# Mutating a nanobody against a TIGR03936 family protein

The target was a TIGR03936 family radical SAM-associated protein from an Omnitrophica bacterium.

Target sequence, possibly a single domain: MKYSAVIRFKKTGMMRYISHLDLLRLFQRASRRAGLPLFLTEGFNPHPKIKIEPALKLGLEADDLRAEITLTQYILPKDVSEKLGKELPRGIEITEVEGDKSRYEKRDNS

Starting nanobody, numbered sequentially along the chain: QVQLQESGGGLVQAGGSLRLSCAGSGRTSNIEMMAWFRQAPGKEREFVSSIIFHLGLIVYRDSVKGRFTIARDNAANAVYLQMNSLKPEDTAVYYCAADTTEGDKEYWGQGTQVTVSS

Predicted complex (target, then binder):
Amino acid sequence: MKYSAVIRFKKTGMMRYISHLDLLRLFQRASRRAGLPLFLTEGFNPHPKIKIEPALKLGLEADDLRAEITLTQYILPKDVSEKLGKELPRGIEITEVEGDKSRYEKRDNS
Amino acid sequence: QVQLQESGGGLVQAGGSLRLSCAGSGRTSNIEMMAWFRQAPGKEREFVSSIIFHLGLIVYRDSVKGRFTIARDNAANAVYLQMNSLKPEDTAVYYCAADTTEGDKEYWGQGTQVTVSS
Repeated sequence: MKYSAVIRFKKTGMMRYISHLDLLRLFQRASRRAGLPLFLTEGFNPHPKIKIEPALKLGLEADDLRAEITLTQYILPKDVSEKLGKELPRGIEITEVEGDKSRYEKRDNS
Repeated sequence: QVQLQESGGGLVQAGGSLRLSCAGSGRTSNIEMMAWFRQAPGKEREFVSSIIFHLGLIVYRDSVKGRFTIARDNAANAVYLQMNSLKPEDTAVYYCAADTTEGDKEYWGQGTQVTVSS
């Protein structure tokens, strides 16, 4: 079963020098440390399935980047935000998290 | 209240090697990331390498990858930068920088001169 969490975040300070590939590696490692139920890619060298957009030129700050993390279980967006936020370094700041259900539902937050 | 002190700069011929060190003092337990930057006269400061401690993530500027190695001192909140196969374009003042988990600012050392002669 596949679920997704869509994370909006800022990239500032010394993190503006992290390349797109390194930012992906950063999220993969932070997500593992956060204990998220990560969907792993198949093949010889499995890794967490994460997509980050857009790719930016090095040295630039960004105030609205998007990371989509594929999960094996649904987890509340606020729990993703708390767990992942603890592991992200200064300069990578979560501003919003949306899950599969929160994207299409008009409900009270939990 | 973190202070950073670089050492190991100097003059070296092209193709040679140098090892830079950066030692932190003060409230070093809060350091989460250390990095190296460099600045040549008349140019903008540029990123060289970093290590984010709790993630074990090491990053290099493309132009130094394979030639430079950043590593953490096992016993301290300190890092070194091993610079091999040095080129004249590596000539610059090298700065150590650190981020902390609780601070609002980056901490910077005074810099150490690296000069690579052709």

All structures and binding outcomes below were computed, and none was tested by experiment.

## 1. D104P

The D104P mutant was predicted to bind better than the starting design and became the template. In the binder's CDR3 loop, D104 had only grazed target R90, whereas P104 formed a backbone hydrogen bond to it. Binder T100 also gained a backbone hydrogen bond to that arginine, while binder D99 lost its salt bridge to it. Proline restricts backbone rotation, so it may have favored a loop shape that presented carbonyl groups to the arginine, outweighing the lost charge pair.

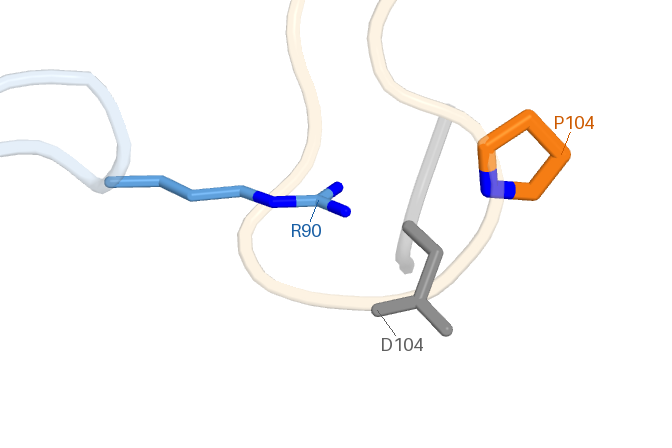
D104P beside target R90, with the old side chain in gray, the new one in orange and the target in blue. Only one of the repeated predictions is pictured each time, with dashes for its possible hydrogen bonds; a bond that most other predictions lack is treated as absent in the text.

## 2. G56D

G56D was probably indistinguishable from the template in predicted binding and was not retained. Glycine and aspartate at this CDR2 position both made a backbone hydrogen bond to target R29. An acidic group near an arginine might seem to promise a salt bridge, but none appeared.

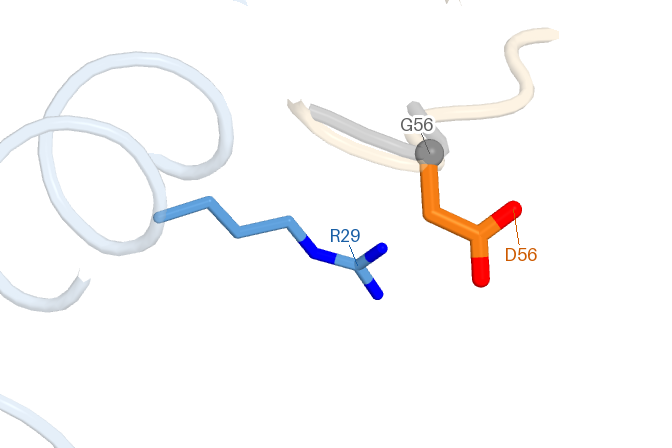
G56D beside target R29.

## 3. L55I

With L55I, the binder fell far short of the template in predicted binding. L55 in CDR2 had rested against target L26, R29 and A30. Isoleucine kept the contact with target L26 and the backbone hydrogen bond to R29, but packed against R33 in place of R29 and A30. Although the two side chains are isomers, isoleucine branches closer to the backbone, a shape that probably fitted this helical surface poorly.

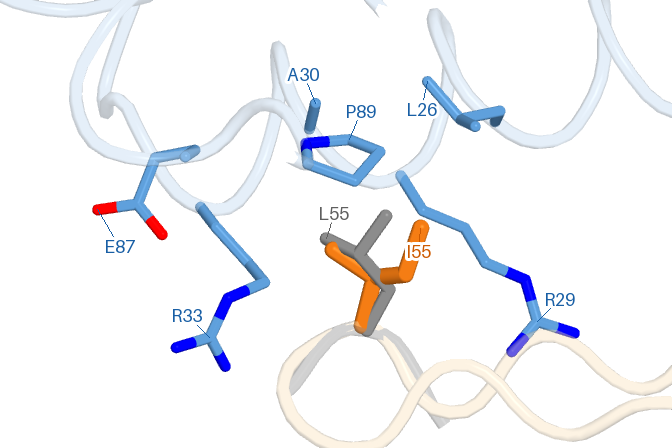
L55I among target L26, R29, A30, R33, E87 and P89.

## 4. L57K

The L57K mutant was dropped, as it was predicted to bind far worse. In the template, L57 of CDR2 lay against target R25, L26 and R29. The mutant could not be placed reliably on the target, so its contacts were unknown. A plausible cause was that lysine brought a positive charge close to the arginines while giving up leucine's branched nonpolar surface.

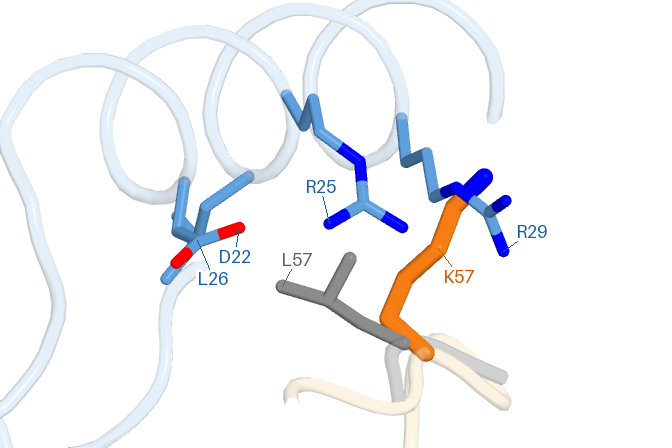
L57K laid onto the template's pose, with target D22, R25, L26 and R29.

## 5. I52L

I52L was computed to bind more loosely than the template. The CDR2 side chain left target M15 and met L26 and P89 instead. Nearby, binder H54 exchanged its backbone-mediated hydrogen bonds with target R33 and E87 for other hydrogen bonds to the same residues, and binder E102 gained a backbone hydrogen bond to target R90. These new contacts apparently did not compensate for disturbing the original CDR2 arrangement.

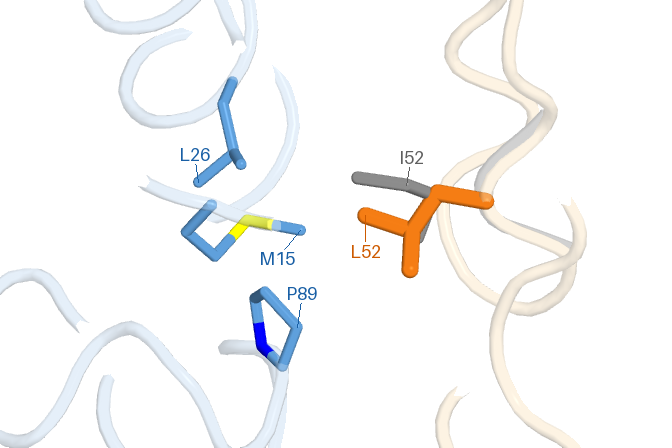
I52L with target M15, L26 and P89.

## 6. A98M

The binder carrying A98M underperformed the template by a large predicted margin. A98, at the base of CDR3, had made only a glancing contact with target M14, and the longer methionine found no consistent partner on the target. Binder E102 gained a backbone hydrogen bond to target R90. The contacts did not explain the decline, although the added bulk may have crowded the binder's own structure.

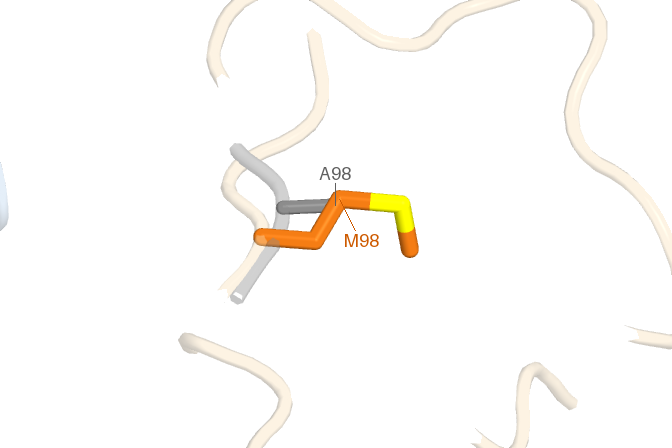
A98M, with no target residue near enough to be drawn.

## 7. H54W

The H54W mutant was discarded because its predicted binding was far worse. H54 in CDR2 had packed against target R33 and E87, with hydrogen bonds from its own backbone to R33 and to the backbone of E87. Tryptophan preserved all of this and also reached target L88 and P89. The contacts alone therefore gave no reason for the result. The larger ring may have been accommodated with strain, since touching more of a surface does not ensure a better fit.

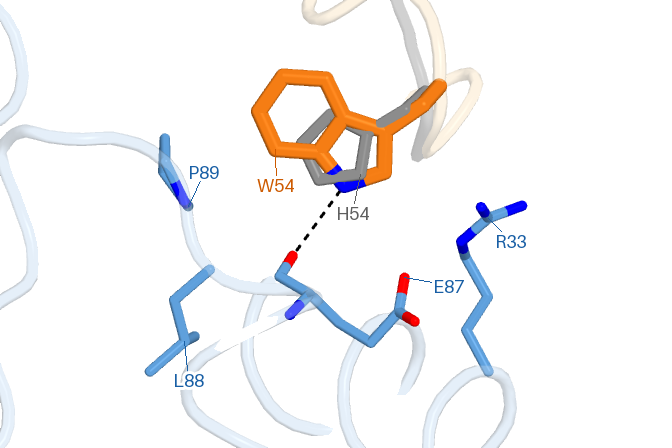
H54W with target R33, E87, L88 and P89.

## 8. D99T

D99T was predicted to bind more tightly, and the template now carried D104P+D99T. Both aspartate and threonine at this CDR3 position lay against target M14, and binder I52 gained a contact with target P89. The aspartate had already lost its salt bridge to target R90 when D104P was introduced. Threonine therefore probably helped by replacing a charge that had lost its partner with a neutral, partly nonpolar group better suited to a methionine neighbor.

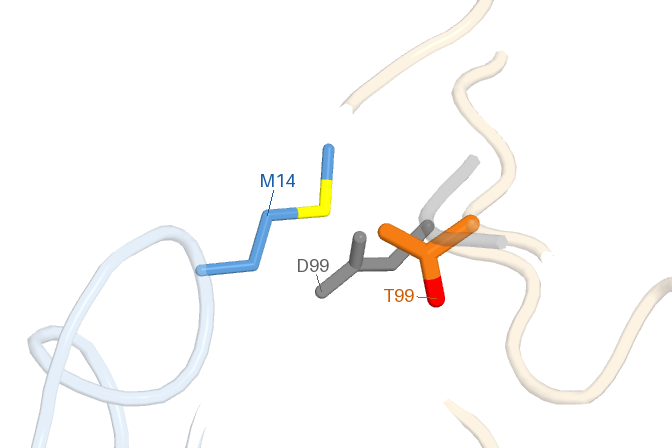
D99T beside target M14.

## 9. I52P

With I52P, the binder was predicted to perform far below the new template. I52 had touched target M15 and P89, but proline merely brushed target D22, and the binder shifted position. Binder E32 lost its hydrogen bond to the backbone of target R90 and formed a salt bridge with target R29. Binder M33 gained contacts with target Y17 and I18, while binder H54 lost its hold on target R33. Proline probably distorted CDR2 as well as removing useful nonpolar packing.

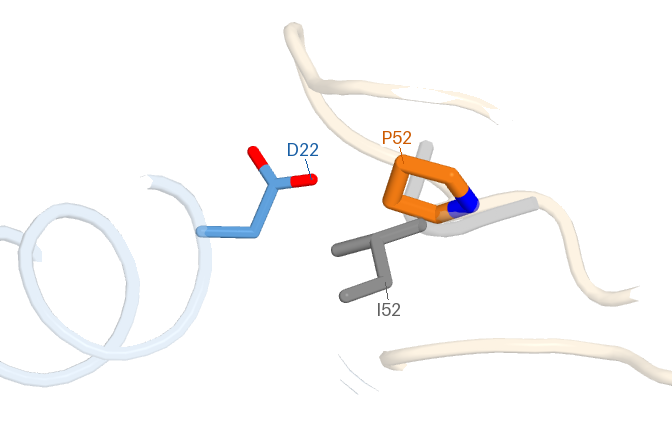
I52P with target D22, the old binder laid onto the new pose.

## 10. G103T

The G103T mutant brought neither gain nor loss in predicted binding, so the template stood. Threonine kept the backbone hydrogen bond that this CDR3 glycine made to target R90, and binder T101 gained one to the same arginine. The position apparently had room for a small side chain, but the extra bond carried no evident benefit.

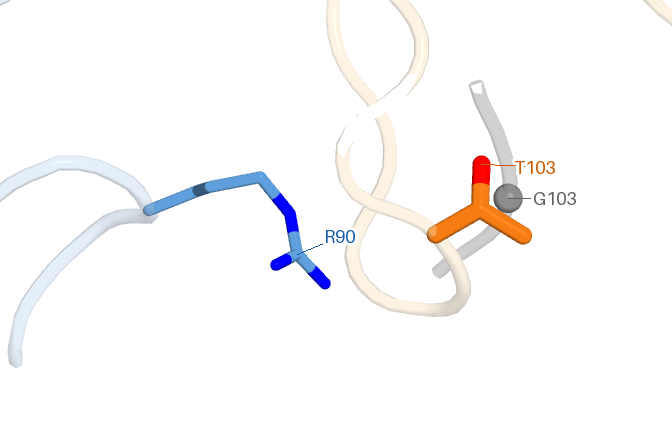
G103T beside target R90.

## 11. L57F

L57F gave far looser predicted binding than the template. Leucine had packed against target R25, L26 and R29, whereas phenylalanine met D22 and R25. Elsewhere, binder M33 and I52 lost contact with target M15, and binder E32 lost its hydrogen bond to the backbone of target R90. In exchange, binder M33 touched target Y17, binder S50 bonded to that tyrosine's backbone, and binder F47 reached target L58. Together with L57K, this suggested that the site required leucine's size and shape as well as its nonpolar character.

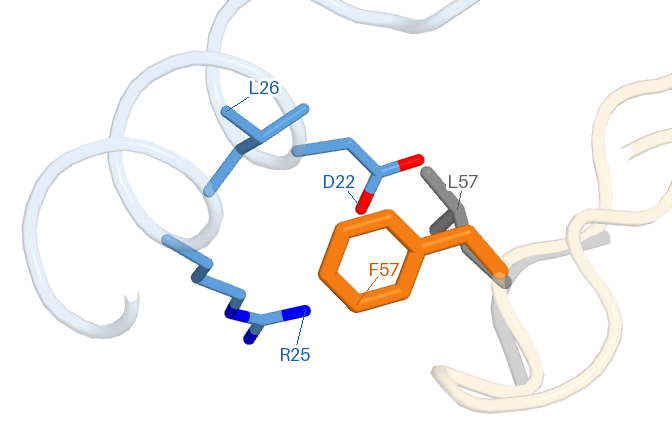
L57F with target D22, R25 and L26, the old binder laid onto the new pose.

## 12. E102V

The binder with E102V performed like the template in the prediction, and the mutation was set aside. Glutamate and valine each made only marginal contact with target R90. This CDR3 side chain probably contributed little to the interface, which would explain why its charge and shape could change without consequence.

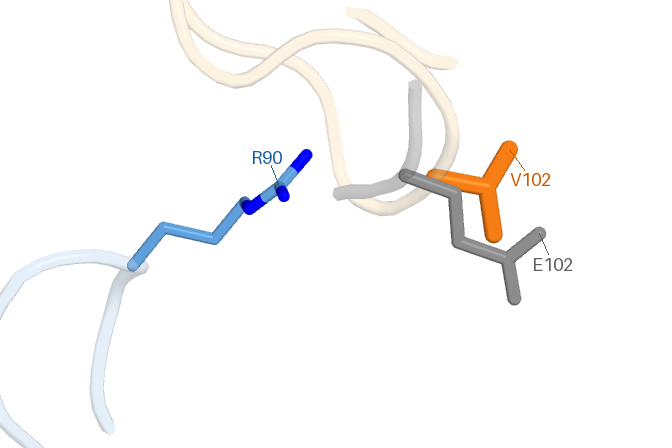
E102V beside target R90.

## 13. G56D

The G56D mutant, now made on the template containing D99T, showed no predicted gain or loss and was not kept. As before, the backbone hydrogen bond to target R29 persisted and aspartate added no contact. Agreement in both backgrounds suggested that this position acted mainly through its backbone.

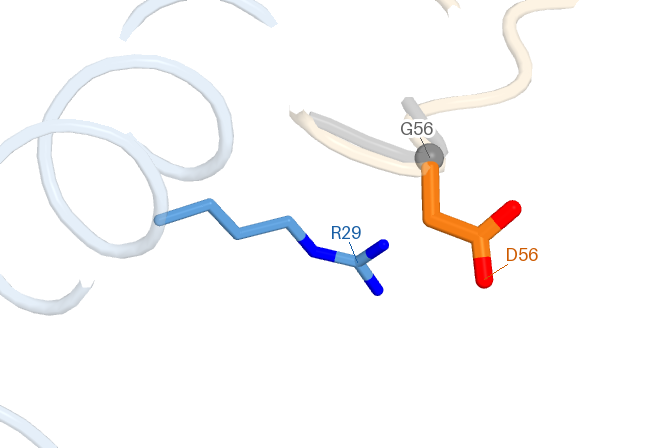
G56D shown with target R29.

## 14. L55Q

L55Q was expected to bind far more weakly than the template. Glutamine gave up leucine's contacts with target L26, R29 and A30, instead lying against E87 and making a backbone hydrogen bond to R33. The binder moved, separating its E32 from target P89 and its I52 from target M15, and breaking the backbone hydrogen bond from its H54 to target R33. Binder E106 gained a hydrogen bond to the backbone of target M14. Since both polar glutamine and nonpolar isoleucine fared badly, the helix probably favored leucine's particular nonpolar shape.

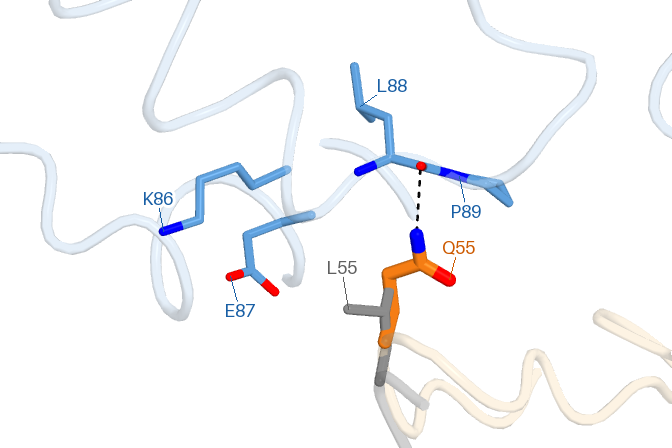
L55Q with target K86, E87, L88 and P89, the old binder laid onto the new pose.

## 15. H54S

With H54S, predicted binding fell well below that of the template, a large loss. Serine kept the backbone hydrogen bond to target R33, but lost the packing against target R33 and E87 and the hydrogen bond to the E87 backbone. It was probably too short to span these residues as the histidine ring had done.

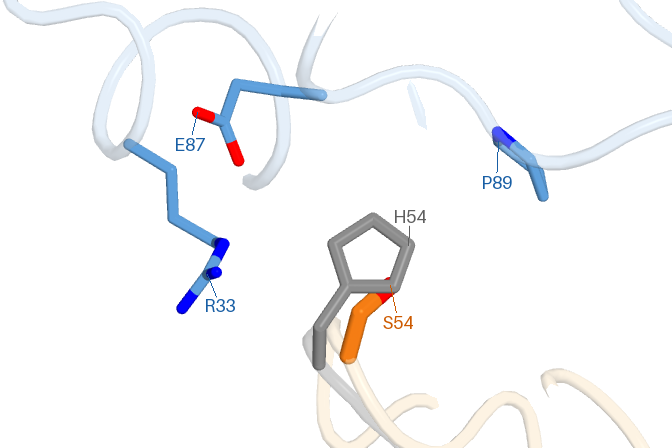
H54S with target R33, E87 and P89.

## 16. E32Q

The E32Q mutant was predicted to bind no better and no worse, leaving the template unchanged. Like glutamate, glutamine at this CDR1 position rested on target P89 and hydrogen-bonded to the backbone of target R90. Binder T101 replaced T100 as a backbone partner of that arginine, and binder H54 lost its packing against target E87. Length and hydrogen bonding thus seemed to matter more than charge at binder position 32.

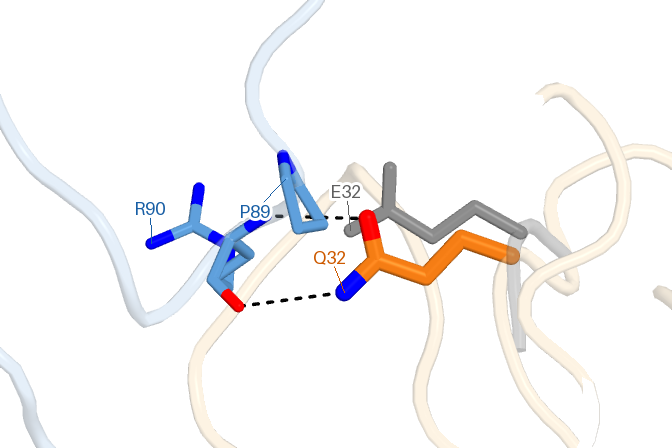
E32Q with target P89 and R90.

## 17. V59H

V59H was modelled as a looser binder than the template. Histidine at this CDR2 position retained valine's contacts with target I18 and D22, but binder I52 lost its contact with target M15. The larger, more polar ring may have altered how CDR2 sat on the target, so that the cost appeared at another residue.

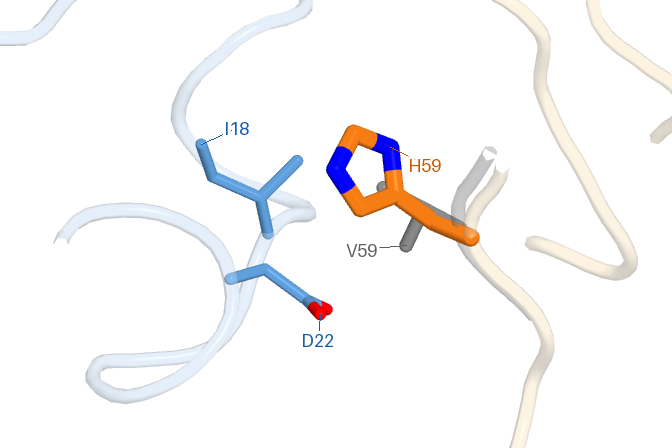
V59H with target I18 and D22.

## 18. H54N

The binder carrying H54N underperformed the template in predicted binding. Asparagine kept the hydrogen bonds to target R33 and the backbone of target E87, but packed against neither residue. The decline was smaller than with serine, which had also lost the bond to E87, or with the much larger tryptophan. The series suggested that histidine combined hydrogen bonding with a ring of suitable size for packing.

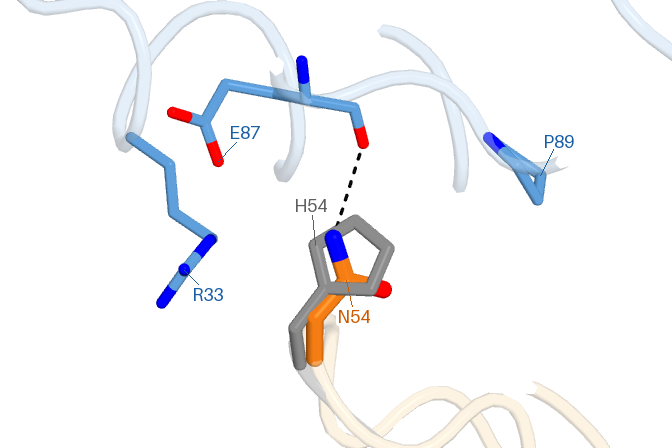
H54N with target R33, E87 and P89.

## The final design and what the target favored

The best design was D104P+D99T. It was predicted to bind better than the starting nanobody, and its interface was modelled with confidence.

Final sequence: QVQLQESGGGLVQAGGSLRLSCAGSGRTSNIEMMAWFRQAPGKEREFVSSIIFHLGLIVYRDSVKGRFTIARDNAANAVYLQMNSLKPEDTAVYYCAATTTEGPKEYWGQGTQVTVSS

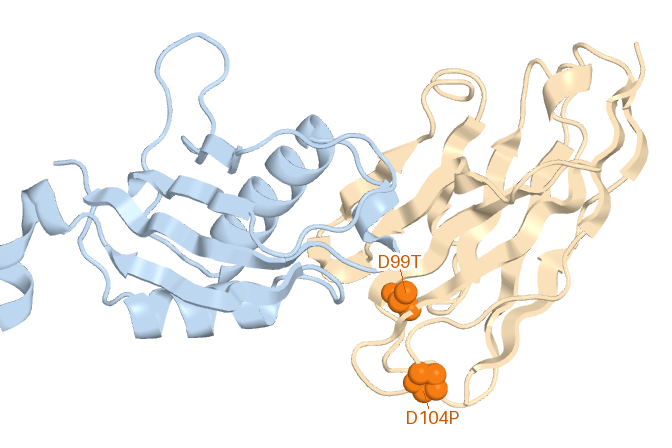
The final complex, with the target in pale blue, the binder in pale orange and the side chains changed by D104P+D99T as orange spheres.

The predictions favored a closely fitted CDR2. They preferred leucine at binder positions 55 and 57 against the target helix spanning R25 to A30, isoleucine at 52 against target M15 and P89, and compact valine at 59 against target I18 and D22. At binder position 54, histidine suited target R33 and E87 better than any replacement tried. Binder M33, F37, F47, E106 and W108 covered the patch formed by target M14, M15 and Y17, although their preferences were not tested.

In CDR3, the predictions favored proline at 104, with backbone hydrogen bonds from the loop to target R90, and in that setting neutral threonine at 99 beside target M14. Binder positions 32, 56, 102 and 103 tolerated the replacements tried without benefiting. The changes to avoid, on this computed evidence, were added bulk at binder positions 54, 59 and 98, a smaller side chain at 54, proline at 52, a polar group at 55, and a positive charge or aromatic ring at 57. Even exchanging leucine and isoleucine at 52 or 55 weakened predicted binding, which suggested that this target rewarded side-chain shape as well as nonpolar character.